# A minibinder against a bdelloid methyltransferase

A helical tyrosine, flanked by leucine and isoleucine side chains, marks this site on the methylated-DNA--protein-cysteine methyltransferase of Bdelloidea. The binder set against it was a 68-residue helical miniprotein.

Target sequence: MCEVLSAICTSPIGRLTISYCLQGLHSISQISTINDRSFLPHANQSIEYELPCDIDDPILDSCREWLDDYFHAGVHPIKTPKLCPTVIMKGNSFQENVWYTLLKRVPFGHVITYGELAKLAGNTGAARAVGTAMRRNPFQLIVPCHRVICSNGKKGNYAGGERNSVKVWLLKHEQIENCK

Starting binder: QPARKYSDSELKAYARARLQAYAEREGREPTDEEIEQAAETLRAFAKSPLTEDQLENAFKWILLYQFN

Computed backbone of the complex, before any changes:
């Protein structure tokens, strides 16, 4: 049984809520109040946990290091934080394989279309199911759904259309500026 | 595909075999520490019965965590 803990950290894209247990991350996402009207990025904002998170924790340390590498080193992070089996092994094997494939195969500075990702994940023609997997992604940034774009070259929606400006910022951060 | 419960010794043997194949690609042998770490992680995935496909998926994540 997972005993889930929660932490909040600062970041260039605002505050992030992190849920985790001893086995790894359960989720990471921007706080719920961030949308296209309220999004205010600060490129130099450091990754700092907010109190009362006083306990040293290898999971939180790994997550902070990953975020710092992503936002401030501009390269692929050295190590992927552990993700809790209860989240990545729920039994929806295609959805879980899409998340794994996206994380493993689409690095910093690269994009893939929904159809290409469906093919790469082993089910050509499952672009709609890939879209559903993106909407259900519990690991913002780490599973880089912002790198998945439409076949016509348009960026597509992010967080159901509520955070499209975040996707634009992330792609620009990764030096991907030929998307419309 | 039927799920089954894997014993701790079965999981360690599985991890050893898979790490031997992985490390052979890199011209080396896996260390005992690498094998023990992978087996420990695999036990966390295998608290419930797993199908063979689920065991394979679990090991893909282990390779990512330990070697990537």
């Amino acid at each position: 049984m997972c005993e889930v803990l929660s932490a909040i950290c600062t970041s260039p894209i605002g505050r992030l809520t992190i849920s985790y247990c001893l086995q790894g991350l359960h989720s990471i996402s921007q706080i719920s109040t961030i949308n296209d009207r309220s999004f205010l990025p600060h490129a130099n904002q450091s990754i700092e946990y907010e109190l009362p998170c006083d306990i040293d924790d290898p999971i939180l340390d790994s997550c902070r290091e990953w975020l710092d590498d992503y936002f401030h080193a501009g390269v692929h992070p050295i190590k992927t934080p552990k993700l809790c089996p209860t989240v990545i092994m729920k039994g929806n094997s295609f959805q879980e394989n899409v998340w794994y494939t996206l994380l493993k195969r689409v690095p910093f500075g690269h994009v893939i279309t929904y159809g290409e990702l469906a093919k790469l994940a082993g089910n050509t023609g499952a672009a709609r199911a890939v879209g559903t997997a993106m909407r259900r992604n519990p690991f913002q940034l780490i599973v880089p759904c912002h790198r998945v774009i439409c076949s016509n070259g348009k960026k597509g929606n992010y967080a159901g259309g509520e955070r499209n400006s975040v996707k634009v910022w992330l792609l620009k951060h990764e030096q991907i500026e030929n998307c419309k | 595909q039927p799920a089954r419960k894997y014993s701790d010794s079965e999981l360690k043997a599985y991890a050893r075999a898979r790490l031997q194949a992985y490390a052979e690609r890199e011209g080396r042998e896996p260390t005992d520490e690498e094998i023990e770490q992978a087996a420990e992680t695999l036990r966390a995935f295998a608290k419930s019965p797993l199908t063979e496909d689920q065991l394979e998926n679990a090991f893909k994540w282990i390779l990512l965590y330990q070697f990537n």

All structures and effects described here were computed, not measured.

At the start, the binder's third helix laid W61 against target L83, I88, Y100 and L103, with binder K60 and L64 also meeting Y100. Binder F45, on the second helix, covered target P85, I88 and M89. Each variant was compared with its parent, the best design up to that point.

## Along the third helix

For Q54H/K60Y, the model expected binding to fall. Binder Q54 had rested on target M89, while K60 had hydrogen-bonded to target N97. Rings may fit poorly where those flexible polar chains lay, but the variant could not be placed reliably, and neither replacement was tested alone.

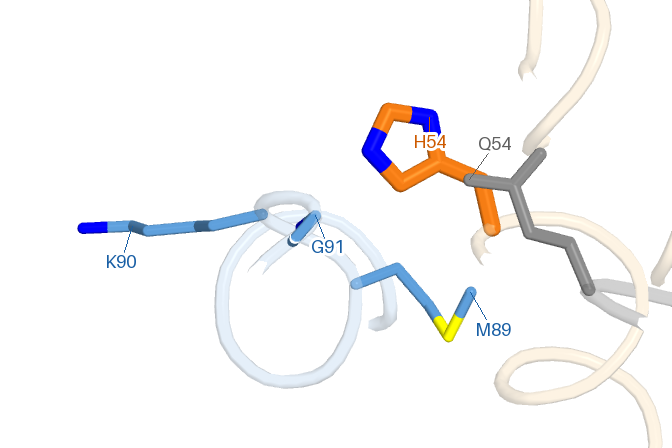
Q54H beside target M89, K90 and G91, with the old side chain gray, the new one orange and target residues blue. The close-ups each come from a single predicted structure, whose polar contacts are dashed; the text goes by what most predictions agree on, which may be fewer bonds.

Bearing Q54E/Y65I, the binder was predicted to bind about as strongly as the parent, which was kept. Binder Y65 had leaned on target K82 and hydrogen-bonded to the L83 backbone. Isoleucine only grazed that stretch, and E54 left target M89. New contacts, including binder T41 with target P85 and binder W61 with target W99, may have compensated.

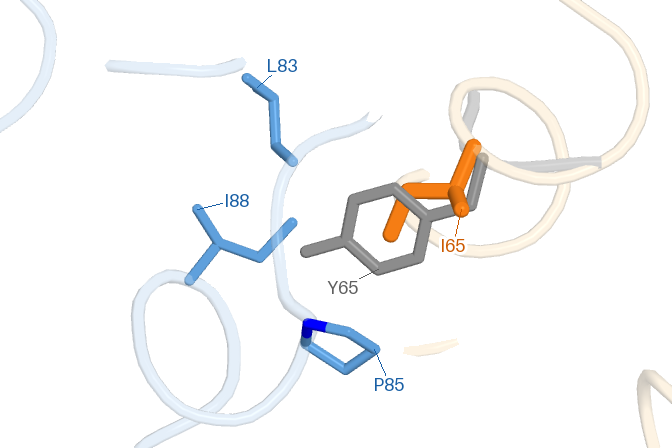
Y65I near target L83, P85 and I88, with the old binder laid onto the new pose.

## Around target L83, P85 and I88

Here A44H/W61V lowered predicted binding, and no dependable pose emerged. Valine would fill little of the hydrophobic space that binder W61 had occupied, while histidine added bulk where binder A44 had skimmed target Q23 and P85. Either could have been responsible.

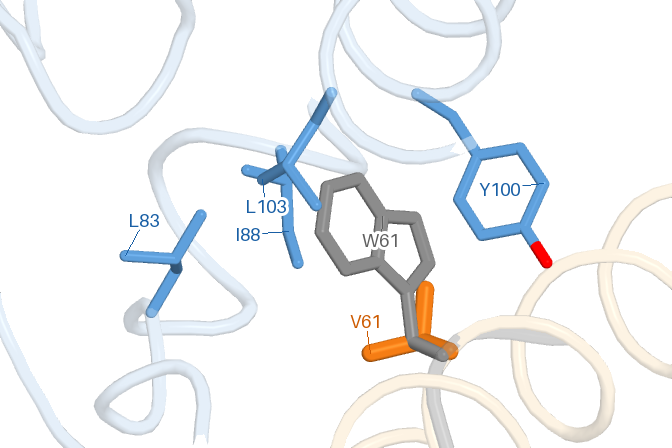
W61V among target L83, I88, Y100 and L103, with the variant laid onto the parent's pose.

Applied to the parent, Y65E disfavored binding in the model. Glutamate might seem a natural partner for target K82, but the complex was too uncertain to show any pairing. Losing the ring and its reach to the target L83 backbone probably outweighed any charge attraction.

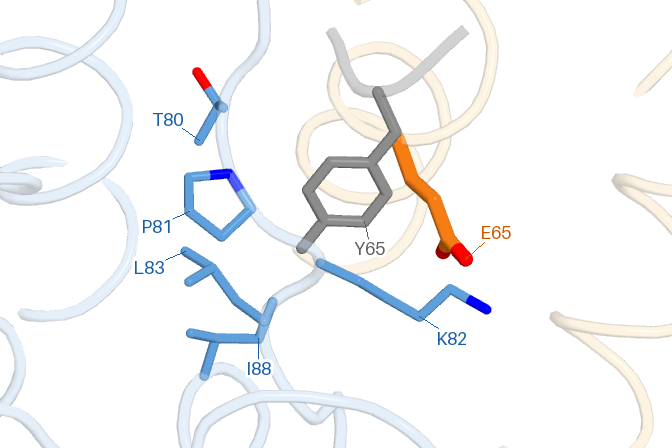
Y65E beside target T80, P81, K82, L83 and I88.

Per the model, binding after A44F moved downward. Alanine had sat lightly against target Q23 and P85. A phenyl ring may be too large there, although without a trustworthy structure that remained an inference.

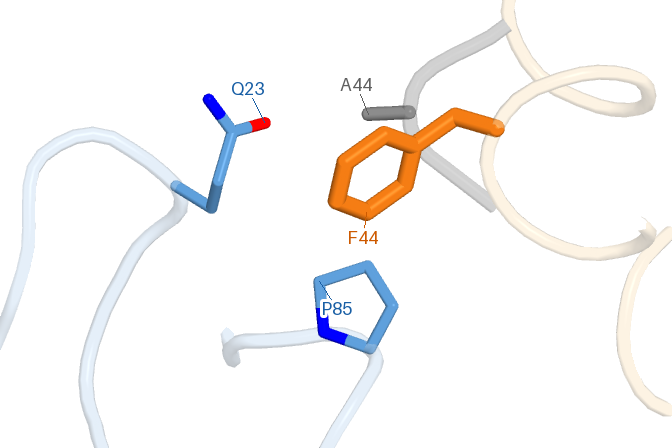
A44F next to target Q23 and P85.

With W61Y/Y65E, binding was expected to fall, and the binder found no settled position. The pair shrank the ring facing target I88 and Y100 and removed the one against target K82. Since Y65E had been unfavorable alone, this said little about W61Y.

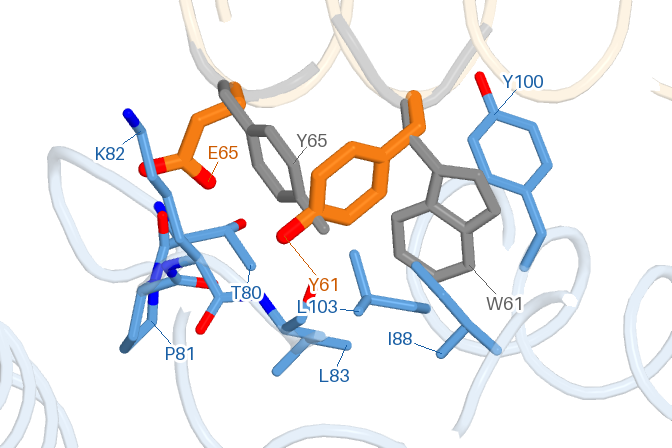
W61Y/Y65E near target K82, L83, I88, Y100 and L103, with the variant laid onto the parent's pose.

Carrying F45M, the binder bound with roughly unchanged predicted strength, and the replacement was not retained. Methionine kept the contacts with target P85 and M89 but lost I88, suggesting that a flexible hydrophobic chain could do most of the ring's work.

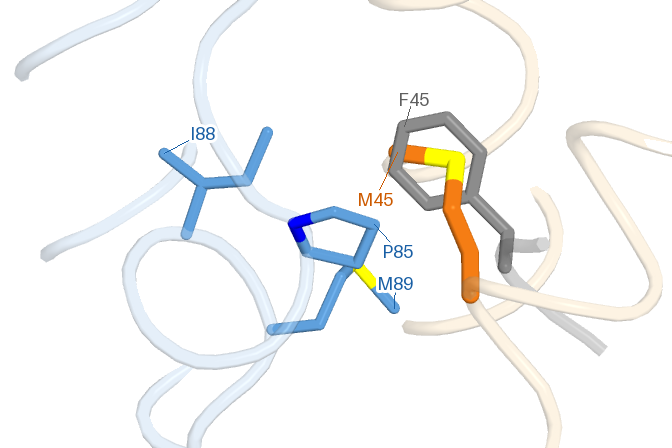
F45M against target P85, I88 and M89.

F45E/L64Y lowered computed binding and left the pose unresolved. Glutamate brought charge to the nonpolar patch that binder F45 had covered. Tyrosine may also have crowded the space binder L64 had filled between target T80, Y100 and L103, but the effects could not be separated.

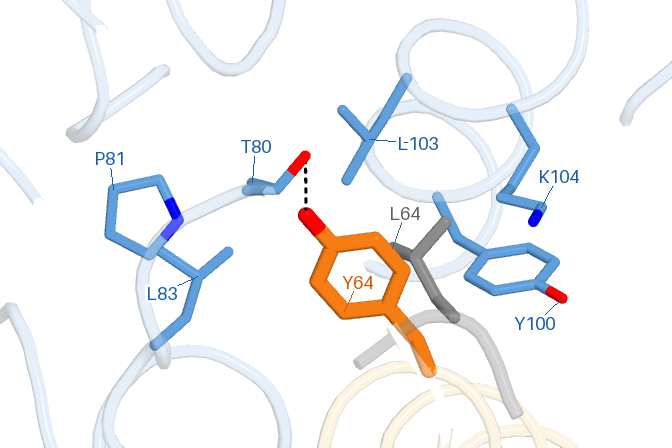
L64Y among target T80, P81, L83, Y100, L103 and K104.

## The binder's C-terminal end

Introduced into the parent, I62V/Y65F strongly favored predicted binding, and this variant became the new parent. Phenylalanine gave up the backbone hydrogen bond and lay against target K82, L83 and I88. Binder position 62 had no persistent target contact before or after.

Elsewhere, binder A44 met target P85, binder W61 traded target L103 for W99, and binder N68 formed a backbone-to-backbone hydrogen bond with target T80. The bond from binder K60 to target N97 disappeared. This comparison alone could not assign the gain to either replacement.

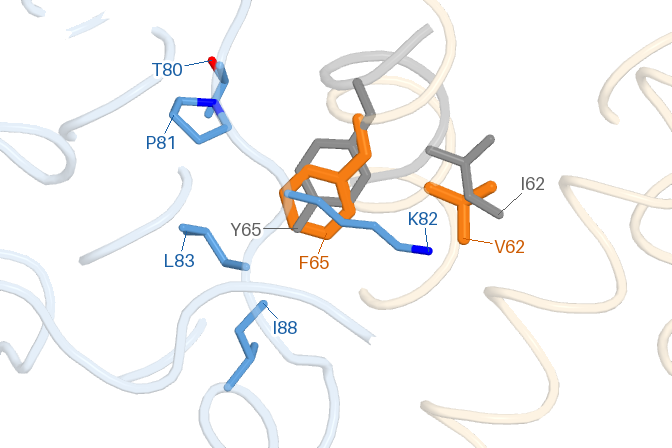
I62V/Y65F with target T80, P81, K82, L83 and I88.

After L50E/N68H, modelled binding moved sharply downward, with no reliable placement. Both positions lay in binder loops: L50 had brushed target M89, and N68 had bonded through its backbone to target K79 and T80. Histidine could in principle keep backbone bonds, so the old contacts did not readily explain so large a loss.

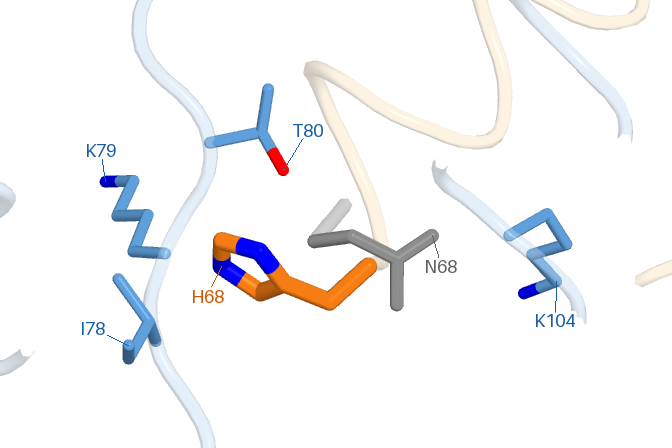
N68H near target I78, K79, T80 and K104.

For L64H, the model expected binding to fall steeply and offered no convincing complex. Leucine had nestled against target T80, Y100 and L103. A flat, more polar imidazole probably matched that largely hydrophobic surface poorly.

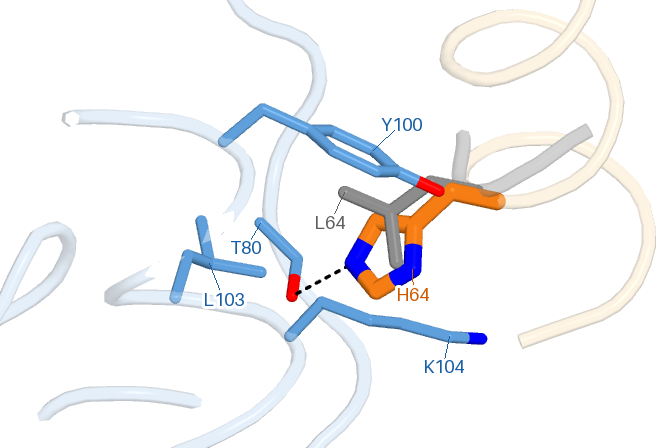
L64H among target T80, Y100, L103 and K104.

## The aromatic cluster and its rim

Bearing F45Y, the binder was predicted to bind less strongly. Tyrosine kept target P85, I88 and M89 and added a hydrogen bond to the L83 backbone. However, binder A44 lost target P85 and binder W61 lost target W99, while binder F65 picked up target T80 and P81. Accommodating the hydroxyl may have cost more than its bond returned.

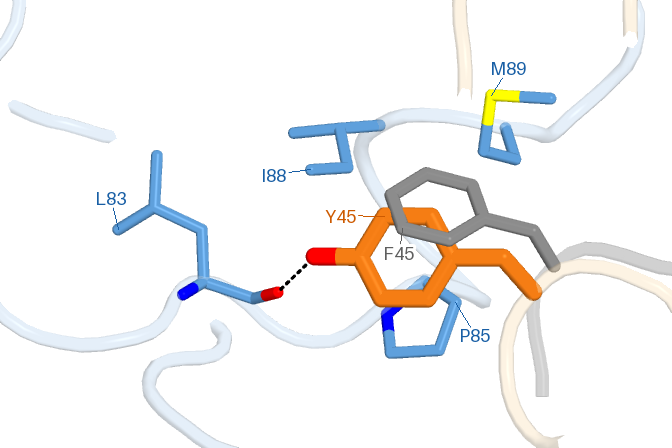
F45Y beside target L83, P85, I88 and M89.

Here W61Y/F65Y greatly lowered predicted binding, leaving the arrangement uncertain. In this parent, binder W61 had spanned target L83, I88, E96, W99 and Y100 and hydrogen-bonded to E96. A smaller ring might not cover that surface, though the simultaneous change at position 65 confounded the comparison.

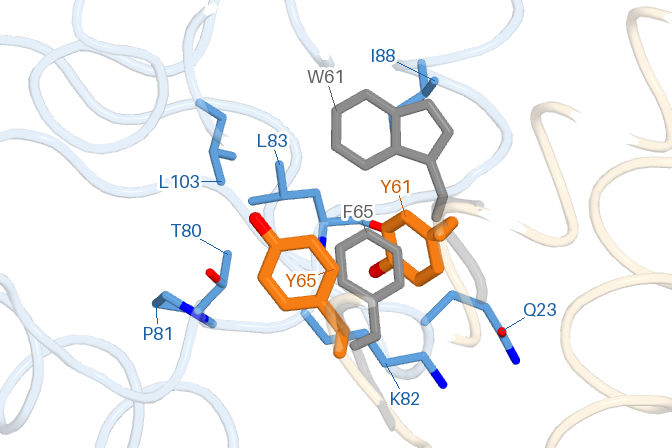
W61Y/F65Y near target Q23, K82, L83, I88 and L103, with the variant laid onto the parent's pose.

Applied to the parent, Q54V was about neutral for computed binding and was not carried forward. Glutamine had only skirted target S93, whereas valine contacted target N92, as binder N57 now did too. Losing the contact of binder W61 with target W99 and the bond from binder N68 to target T80 may have offset this.

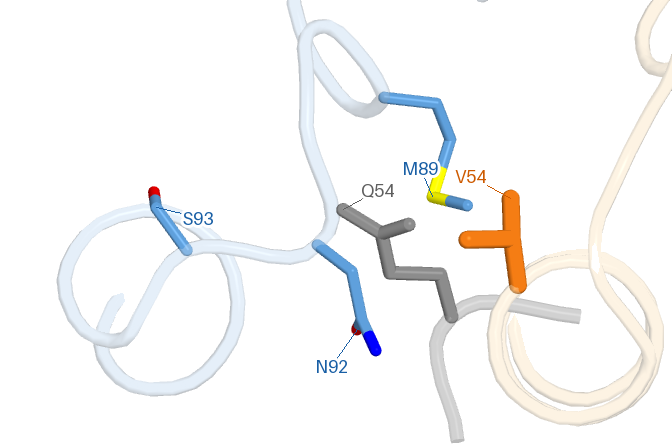
Q54V near target M89, N92 and S93.

Per the model, binding after F65Y moved upward, making this variant the parent. The restored tyrosine lay against target T80 and K82 and regained its hydrogen bond to the L83 backbone, plausibly the reason for the gain. Binder Q54 and A58 returned to target M89, and binder W61 to target L103. The result also pointed to W61Y as the damaging half of W61Y/F65Y.

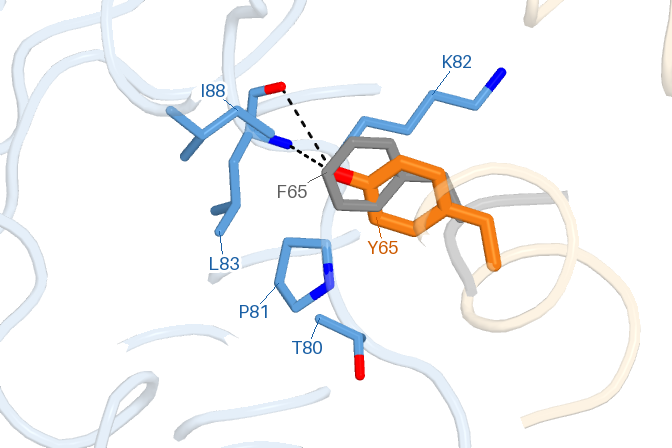
F65Y beside target T80, P81, K82, L83 and I88.

For A44L/Y65F, the model expected binding to fall. Leucine made fuller contact with target Q23 and P85, but phenylalanine again forfeited the backbone bond, and binder Q54 and A58 left target M89. Phenylalanine had already fared worse than tyrosine in this background, so the contribution of A44L remained unclear.

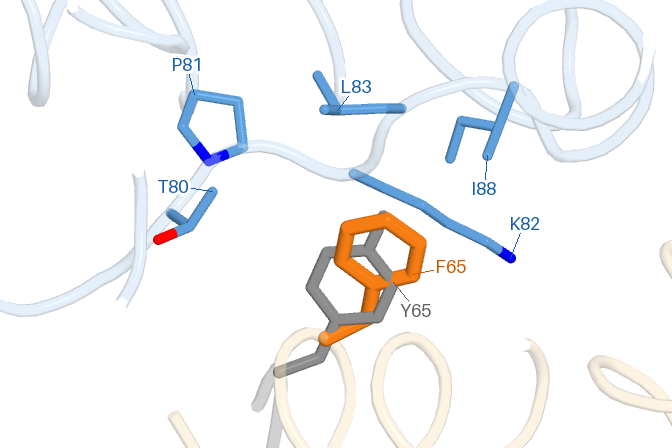
Y65F beside target T80, P81, K82, L83 and I88.

## The whole interface

The best design came from I62V/Y65F followed by F65Y, and so differed from the start only by I62V.

Final binder: QPARKYSDSELKAYARARLQAYAEREGREPTDEEIEQAAETLRAFAKSPLTEDQLENAFKWVLLYQFN

Its interface was modelled with confidence, and its predicted binding was far better than that of the start. That isolated I62V as the source of the gain, although V62 had no steady contact with the target. The smaller side chain may have altered how the binder's helices settled, but the contacts did not establish a mechanism.

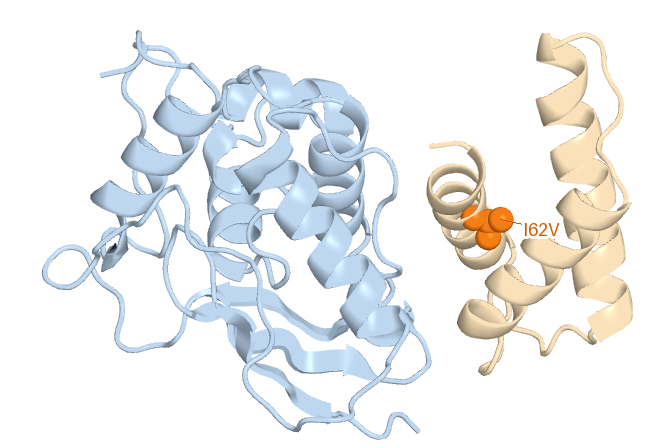
The final complex, with the target pale blue, the binder pale orange and the side chain changed by I62V as orange spheres.

The predictions favored a hydrophobic center edged by hydrogen bonds. On the binder, that meant tryptophan at 61 across target L83, I88, Y100 and L103, leucine at 64 beside it, and tyrosine at 65 reaching the target L83 backbone. Binder position 45 suited phenylalanine or methionine over target P85 and M89, and position 62 suited valine over isoleucine. Binder K60 and N68 supplied hydrogen bonds to target N97 and K104, though neither was varied alone, while position 54 tolerated some change.

The predictions argued against a phenyl ring at binder position 44, a hydroxyl on the ring at 45, a smaller ring at 61, histidine at 64 and glutamate at 65.